Researcher: The target is the dynein 8 kDa light chain of the flagellar outer arm, from Chlamydomonas reinhardtii.

Target sequence: MASGSSKAVIKNADMSEEMQADAVDCATQALEKYNIEKDIAAYIKKEFDRKHNPTWHCIVGRNFGSYVTHETKHFIYFYLGQVAILLFKSG

Starting minibinder: PLELAADEYVYINVPQGPGEPATPRAVLAAIFRILGVEPEPEDLDPDRYKLEVEPGEGGAWVKMPAAQFRALLEAVERRRREAQ

Structure prediction before any mutation:
Amino acid sequence: MASGSSKAVIKNADMSEEMQADAVDCATQALEKYNIEKDIAAYIKKEFDRKHNPTWHCIVGRNFGSYVTHETKHFIYFYLGQVAILLFKSG
Amino acid sequence: PLELAADEYVYINVPQGPGEPATPRAVLAAIFRILGVEPEPEDLDPDRYKLEVEPGEGGAWVKMPAAQFRALLEAVERRRREAQ
Repeated sequence: MASGSSKAVIKNADMSEEMQADAVDCATQALEKYNIEKDIAAYIKKEFDRKHNPTWHCIVGRNFGSYVTHETKHFIYFYLGQVAILLFKSG
Repeated sequence: PLELAADEYVYINVPQGPGEPATPRAVLAAIFRILGVEPEPEDLDPDRYKLEVEPGEGGAWVKMPAAQFRALLEAVERRRREAQ
């Protein structure tokens, strides 16, 4: 439906479809507000800690691989434009 | 907006306990554990991954080139397979 310039491509996920949509929406908002990967990661982590209880980890970068562990709880690895985002809950 | 990604990096938050120092070896060990694997002492050479530690809210912030992070993920997966 929407055809924005930053298109989400989910590469791997182990979480509900509702939570996956939440992650993409949260990342979209972060990219609208911040240009620096560290700030993008911090925003996403803080929002997920708030909405879905601690403790979330968010790694933002480019081209850092697809060998993300499938054994962590609530996991998503996706691209939003050229930005790769790994978001997962530990412990 | 002007694209400024001259180098490809990843950023990782590593929570730290109160008053606990954020040495490069300690944060590297924490990254392995966050990724679900207990590291061996030989895994804990931060220079291998060009790891940089920045202080910040919520603990240490680790900056690592994307290529080195891919190597770290491969090391984590290899260690996990060895446990089978």

Modeller: All the structures and binding effects discussed here are computed predictions, not measurements.

Researcher: The first step is W61->M, in the binder's third strand. What does the tryptophan touch, and what happens without it?

Modeller: The starting design has no reliable placement on the target, so no contacts can be assigned. By the model, the mutant is about as likely to bind. Trading the broad ring for a flexible chain leaves the placement unsettled, and the start remains the incumbent, the best design so far.

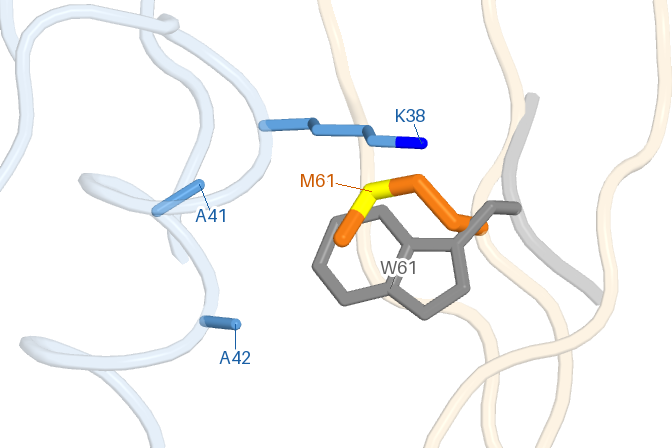
Binder mutation W61->M near target K38, A41 and A42, with the old side chain gray, the new one orange and target residues blue. Only one of the repeated predictions is pictured each time, with dashes for its possible hydrogen bonds; the text follows the consensus of the predictions, so the two can differ.

Researcher: What about E8->R + Y11->Q + A66->M, in a loop, the first strand and the second helix of the binder?

Modeller: These residues have no dependable contacts either. The combination comes out less likely to bind and is dropped. With the pose still uncertain, contacts cannot explain the decline.

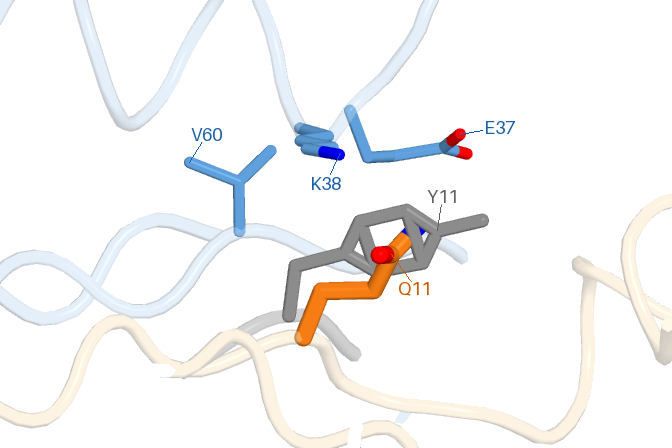
Binder mutation Y11->Q with target E37, K38 and V60.

Researcher: E74->A removes a charge from the binder's second helix, again with no known partner.

Modeller: The predicted chance of binding hardly moves. No trustworthy pose emerges, and the glutamate stays.

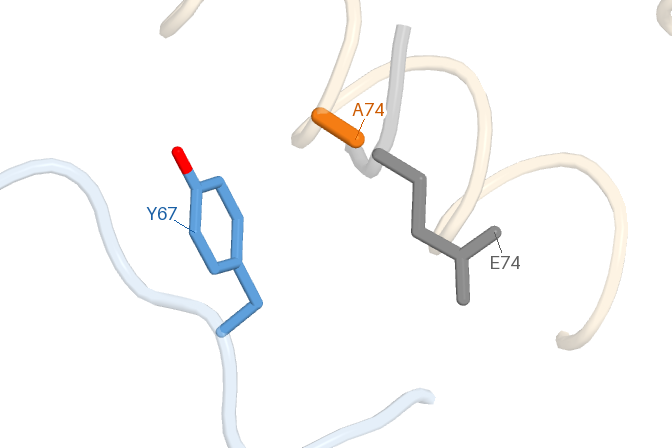
Binder mutation E74->A beside target Y67.

Researcher: And E8->F + Y11->D + I34->L? That adds a ring to the loop, takes one from the first strand and reshapes a side chain in the first helix.

Modeller: The original contacts are unknown, and the model rates this design about as likely to bind as the start. It too lacks a settled position, so none of the three is kept.

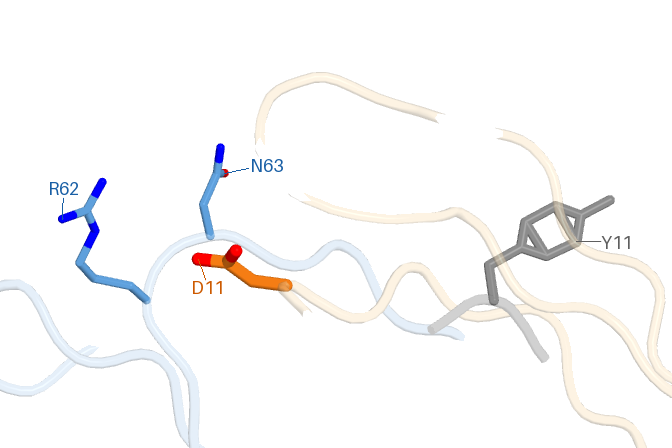
Binder mutation Y11->D with target R62 and N63, the old binder laid onto the new pose.

Researcher: Suppose binder E8, still without an assigned partner, only loses its charge, through E8->Q.

Modeller: Binding is predicted to be roughly as likely as before. The amide brings no clear docking arrangement, and the start is still the incumbent.

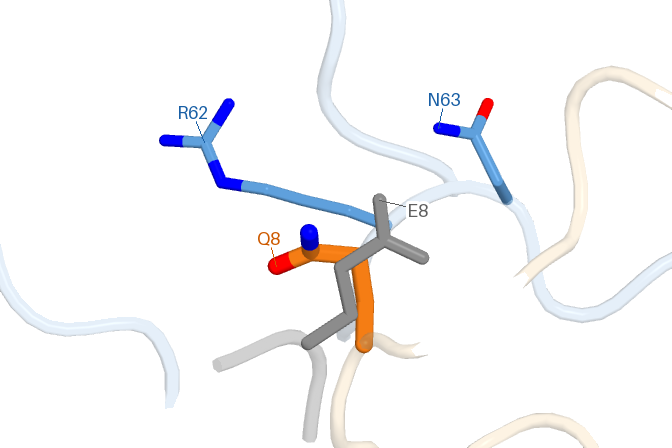
Binder mutation E8->Q with target R62 and N63.

Researcher: L73->Q puts a polar side chain in the binder's second helix, where the leucine's contacts are undetermined.

Modeller: This design is more likely to bind, by the model, and becomes the incumbent. There is now a credible pose, in which binder Q73 hydrogen-bonds to the backbone of target G65 and Y67 and rests against S66 and V68. A glutamine amide can both donate and accept hydrogen bonds, which leucine's side chain cannot, so it probably anchors the helix to the exposed backbone of this target loop.

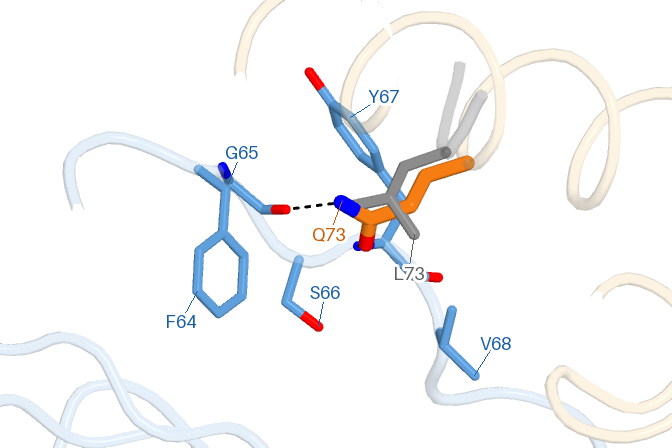
Binder mutation L73->Q with target F64, G65, S66, Y67 and V68.

Researcher: With Q73 in place, the next step is F32->L in the first helix. That phenylalanine makes no consistent contact with the target.

Modeller: The modelled likelihood of binding is essentially unchanged, so F32 stays. Leucine also remains off the interface. Elsewhere, binder L35 gains a backbone hydrogen bond with target T69, and binder R70 engages target N63, while L35 loses its packing against target V68 and F88, and Q73 against target S66. These shifts may cancel out.

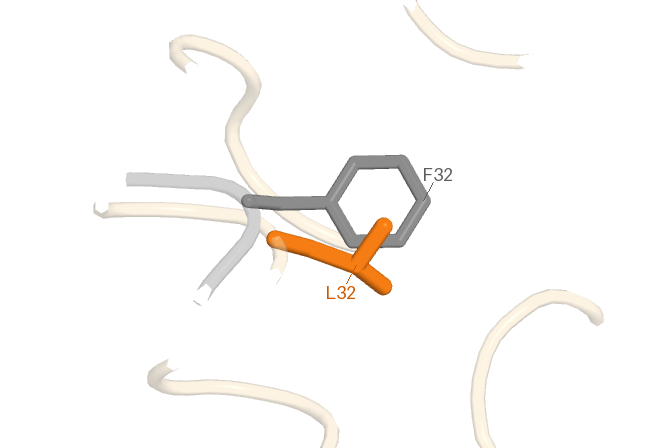
Binder mutation F32->L, with no target residue close enough to draw.

Researcher: Binder E8 now lies against target R62 and N63, forming a salt bridge with the first and a hydrogen bond with the second. What does E8->W do?

Modeller: It makes the design less likely to bind in the model, and is discarded. The defined pose disappears. A bulky, neutral ring cannot form that salt bridge and may fit this polar spot poorly. Removing the charge mattered little earlier, perhaps because there was no settled interface to disturb.

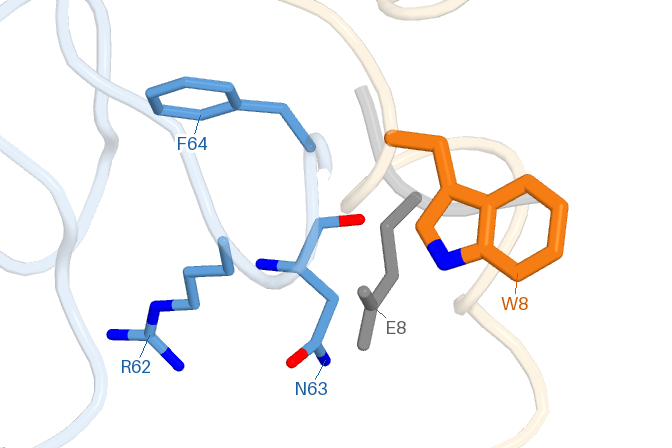
Binder mutation E8->W with target R62, N63 and F64.

Researcher: Next is A5->D + V53->L + A71->R, in a loop, the second strand and the second helix. None of these binder residues stays in touch with the target.

Modeller: Together they make binding more likely, by the model, and all three carry forward. The new side chains form no lasting target contacts either, so the interface does not explain the gain, and no single mutation can take the credit.

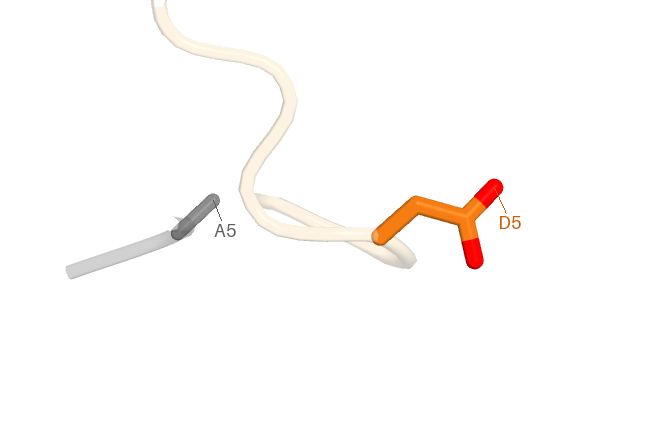
Binder mutation A5->D, with the old binder laid onto the new pose and no target residue near enough to show.

Researcher: How about E3->V + F32->L + E74->A? Binder E3, in a loop, and F32 have no regular target partners, but E74 leans on target Y67.

Modeller: The model finds this version less likely to bind, and the incumbent stands. A74 only grazes Y67, while V3 and L32 stay off the interface. Binder E8 also stops packing against target R62, although contacts appear elsewhere. Reduced cover of the tyrosine ring may contribute, but E74->A alone was neutral before a pose existed, and this step does not isolate it.

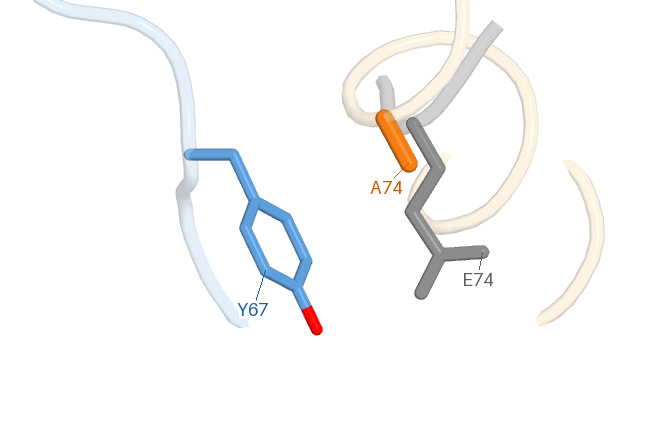
Binder mutation E74->A with target Y67.

Researcher: Binder F69, in the second helix, sits against target I59 and F64. What follows from F69->L?

Modeller: Predicted binding becomes far less likely, so F69 is retained. The mutant can no longer be placed with confidence. Leucine is still hydrophobic, but it is smaller and lacks a flat ring, so it probably fills this nonpolar patch less well.

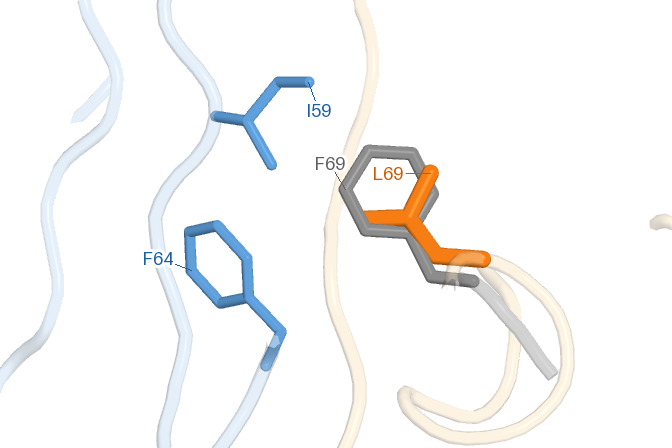
Binder mutation F69->L with target I59 and F64.

Researcher: Farther along that helix, binder R80 touches target T69. What about R80->T?

Modeller: By the model, the design is far more likely to bind, and it becomes the incumbent. T80 keeps the packing and adds a hydrogen bond to T69. Binder L35 gains a backbone-to-backbone hydrogen bond with that same residue, the backbone of binder I34 bonds to target S90, and binder A66 meets target N63. In exchange, binder Y11 loses contacts with target E37 and V60, and I34 with target F88. The short hydroxyl-bearing side chain plausibly lets both helices seat better than the long arginine does.

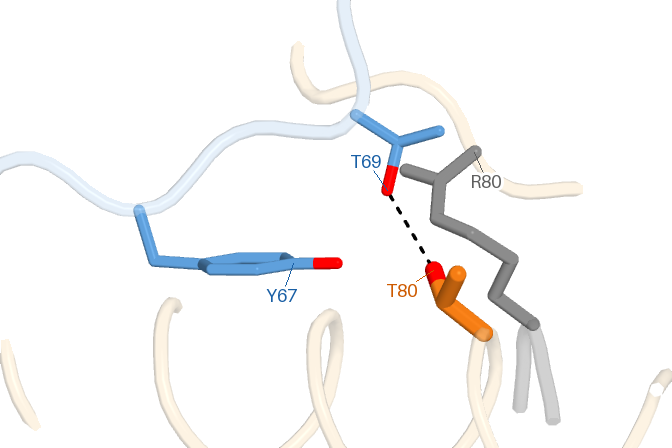
Binder mutation R80->T with target Y67 and T69.

Researcher: In this incumbent, binder Q73 contacts target G65 and hydrogen-bonds to the backbone of G65 and Y67. How does Q73->Y fare?

Modeller: It is far less likely to bind, according to the model, and Q73 stays. No dependable pose survives. Tyrosine has a hydroxyl, but its rigid ring presumably cannot reproduce the amide's bonding geometry. That fits the lack of a clear pose with leucine here too.

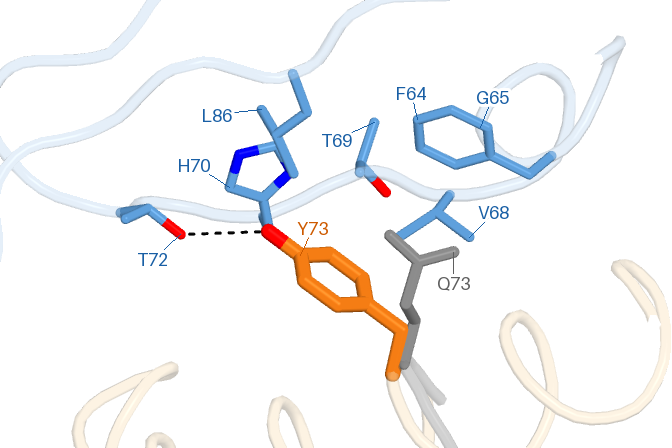
Binder mutation Q73->Y among target residues including F64, G65, V68 and T69.

Researcher: Then comes I31->L + F69->L + L72->A, across both binder helices. Of these, only F69 consistently touches the target, at I59 and F64.

Modeller: The computed chance of binding falls sharply, and the set is rejected. L69 still reaches both partners, while L31 and A72 have none. The interface shifts: binder L2 and L4 pick up contacts, but binder V10 leaves target I59, I34 loses its bond to target S90, and L35 leaves target V68. F69->L is a suspect, though the other mutations may disturb the binder's own packing.

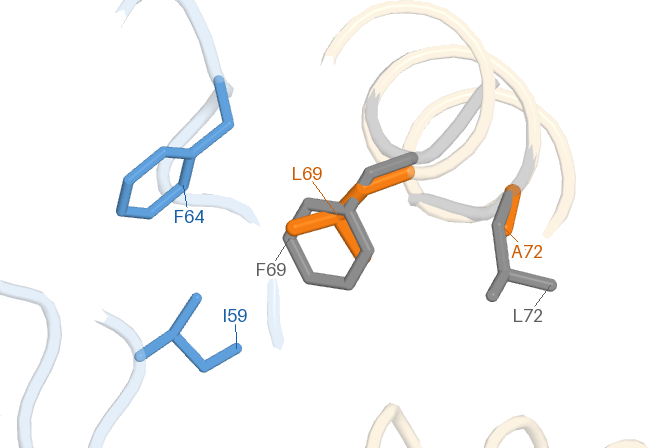
Binder mutations F69->L + L72->A with target I59 and F64.

Researcher: Binder V76, in the second helix, lies against target Y67. What does the model make of V76->F?

Modeller: It judges the mutant far less likely to bind, so valine remains. F76 still meets Y67, and binder Y11 and I34 regain the contacts they lost with R80->T. However, binder E8 stops packing against target N63, V10 parts from target I59, and I34 loses its bond to target S90. The larger ring may push the binder out of its favored seating.

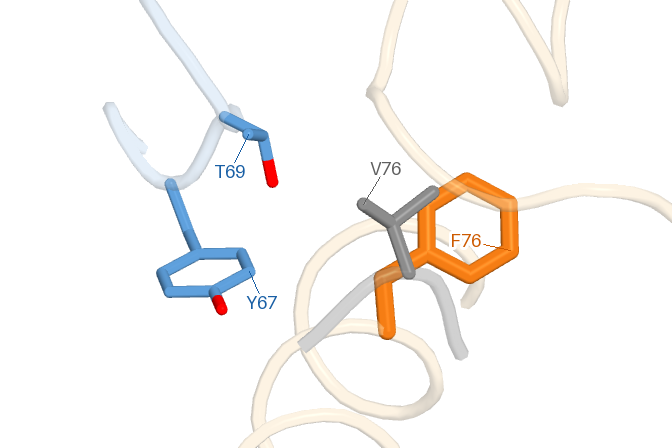
Binder mutation V76->F with target Y67 and T69.

Researcher: What of F69->L alone, now that T80 is present? The phenylalanine still rests on target I59 and F64.

Modeller: The design is less likely to bind, by the model, and the incumbent holds. This time the pose survives, with L69 touching both residues. Binder L35 loses target V68, while a few contacts form elsewhere. T80 may cushion the change, but leucine again seems to cover the patch less well than the ring.

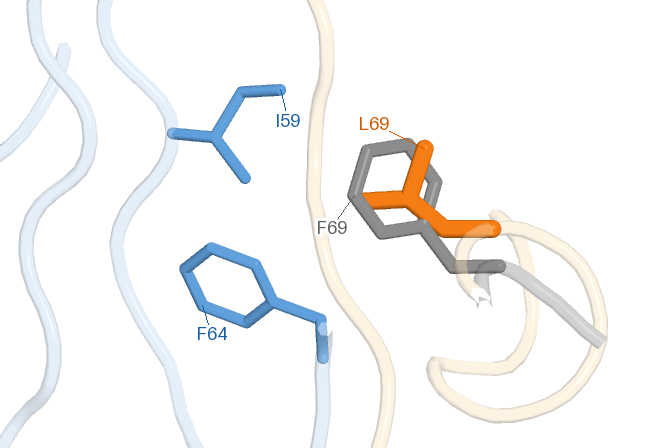
Binder mutation F69->L beside target I59 and F64.

Researcher: Which design is best overall?

Modeller: The one carrying A5->D + V53->L + A71->R + L73->Q + R80->T. It has a confident predicted interface and is, by the model, far more likely to bind than the start.

Final sequence: PLELDADEYVYINVPQGPGEPATPRAVLAAIFRILGVEPEPEDLDPDRYKLELEPGEGGAWVKMPAAQFRRLQEAVERRTREAQ

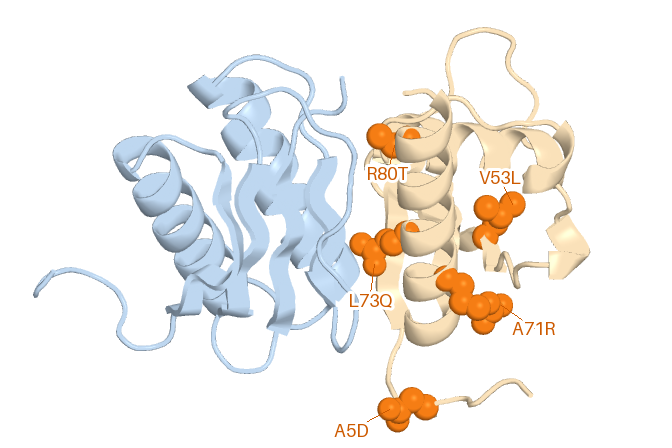
The whole final complex, with the target pale blue, the binder pale orange and side chains that differ from the start as orange spheres.

Researcher: So what does this target want from a binder?

Modeller: The predictions favor a helix laid along the target loop from N63 to T69. On the binder, they favor glutamine at 73 to bond with the backbone of target G65 and Y67, threonine at 80 to bond with target T69, phenylalanine at 69 over target I59 and F64, and a compact valine at 76 against target Y67. Glutamate at 8 suits the polar spot at target N63.

Other modelled contacts surround this core, though no step isolates their value in a settled pose. Binder V10 shares the hydrophobic patch, and binder I34 and L35 make backbone hydrogen bonds to target S90 and T69. Binder W61 covers target K38, A41 and A42, while binder E54 and E57 form salt bridges with target K38 and K46.

Once that interface has formed, the predictions argue against bulky rings at binder positions 8, 73 and 76, and against shrinking F69 to leucine. At 69 and 76, a replacement can touch the same target residues and still lower the predicted chance of binding, so size and shape appear to matter as well as hydrophobicity.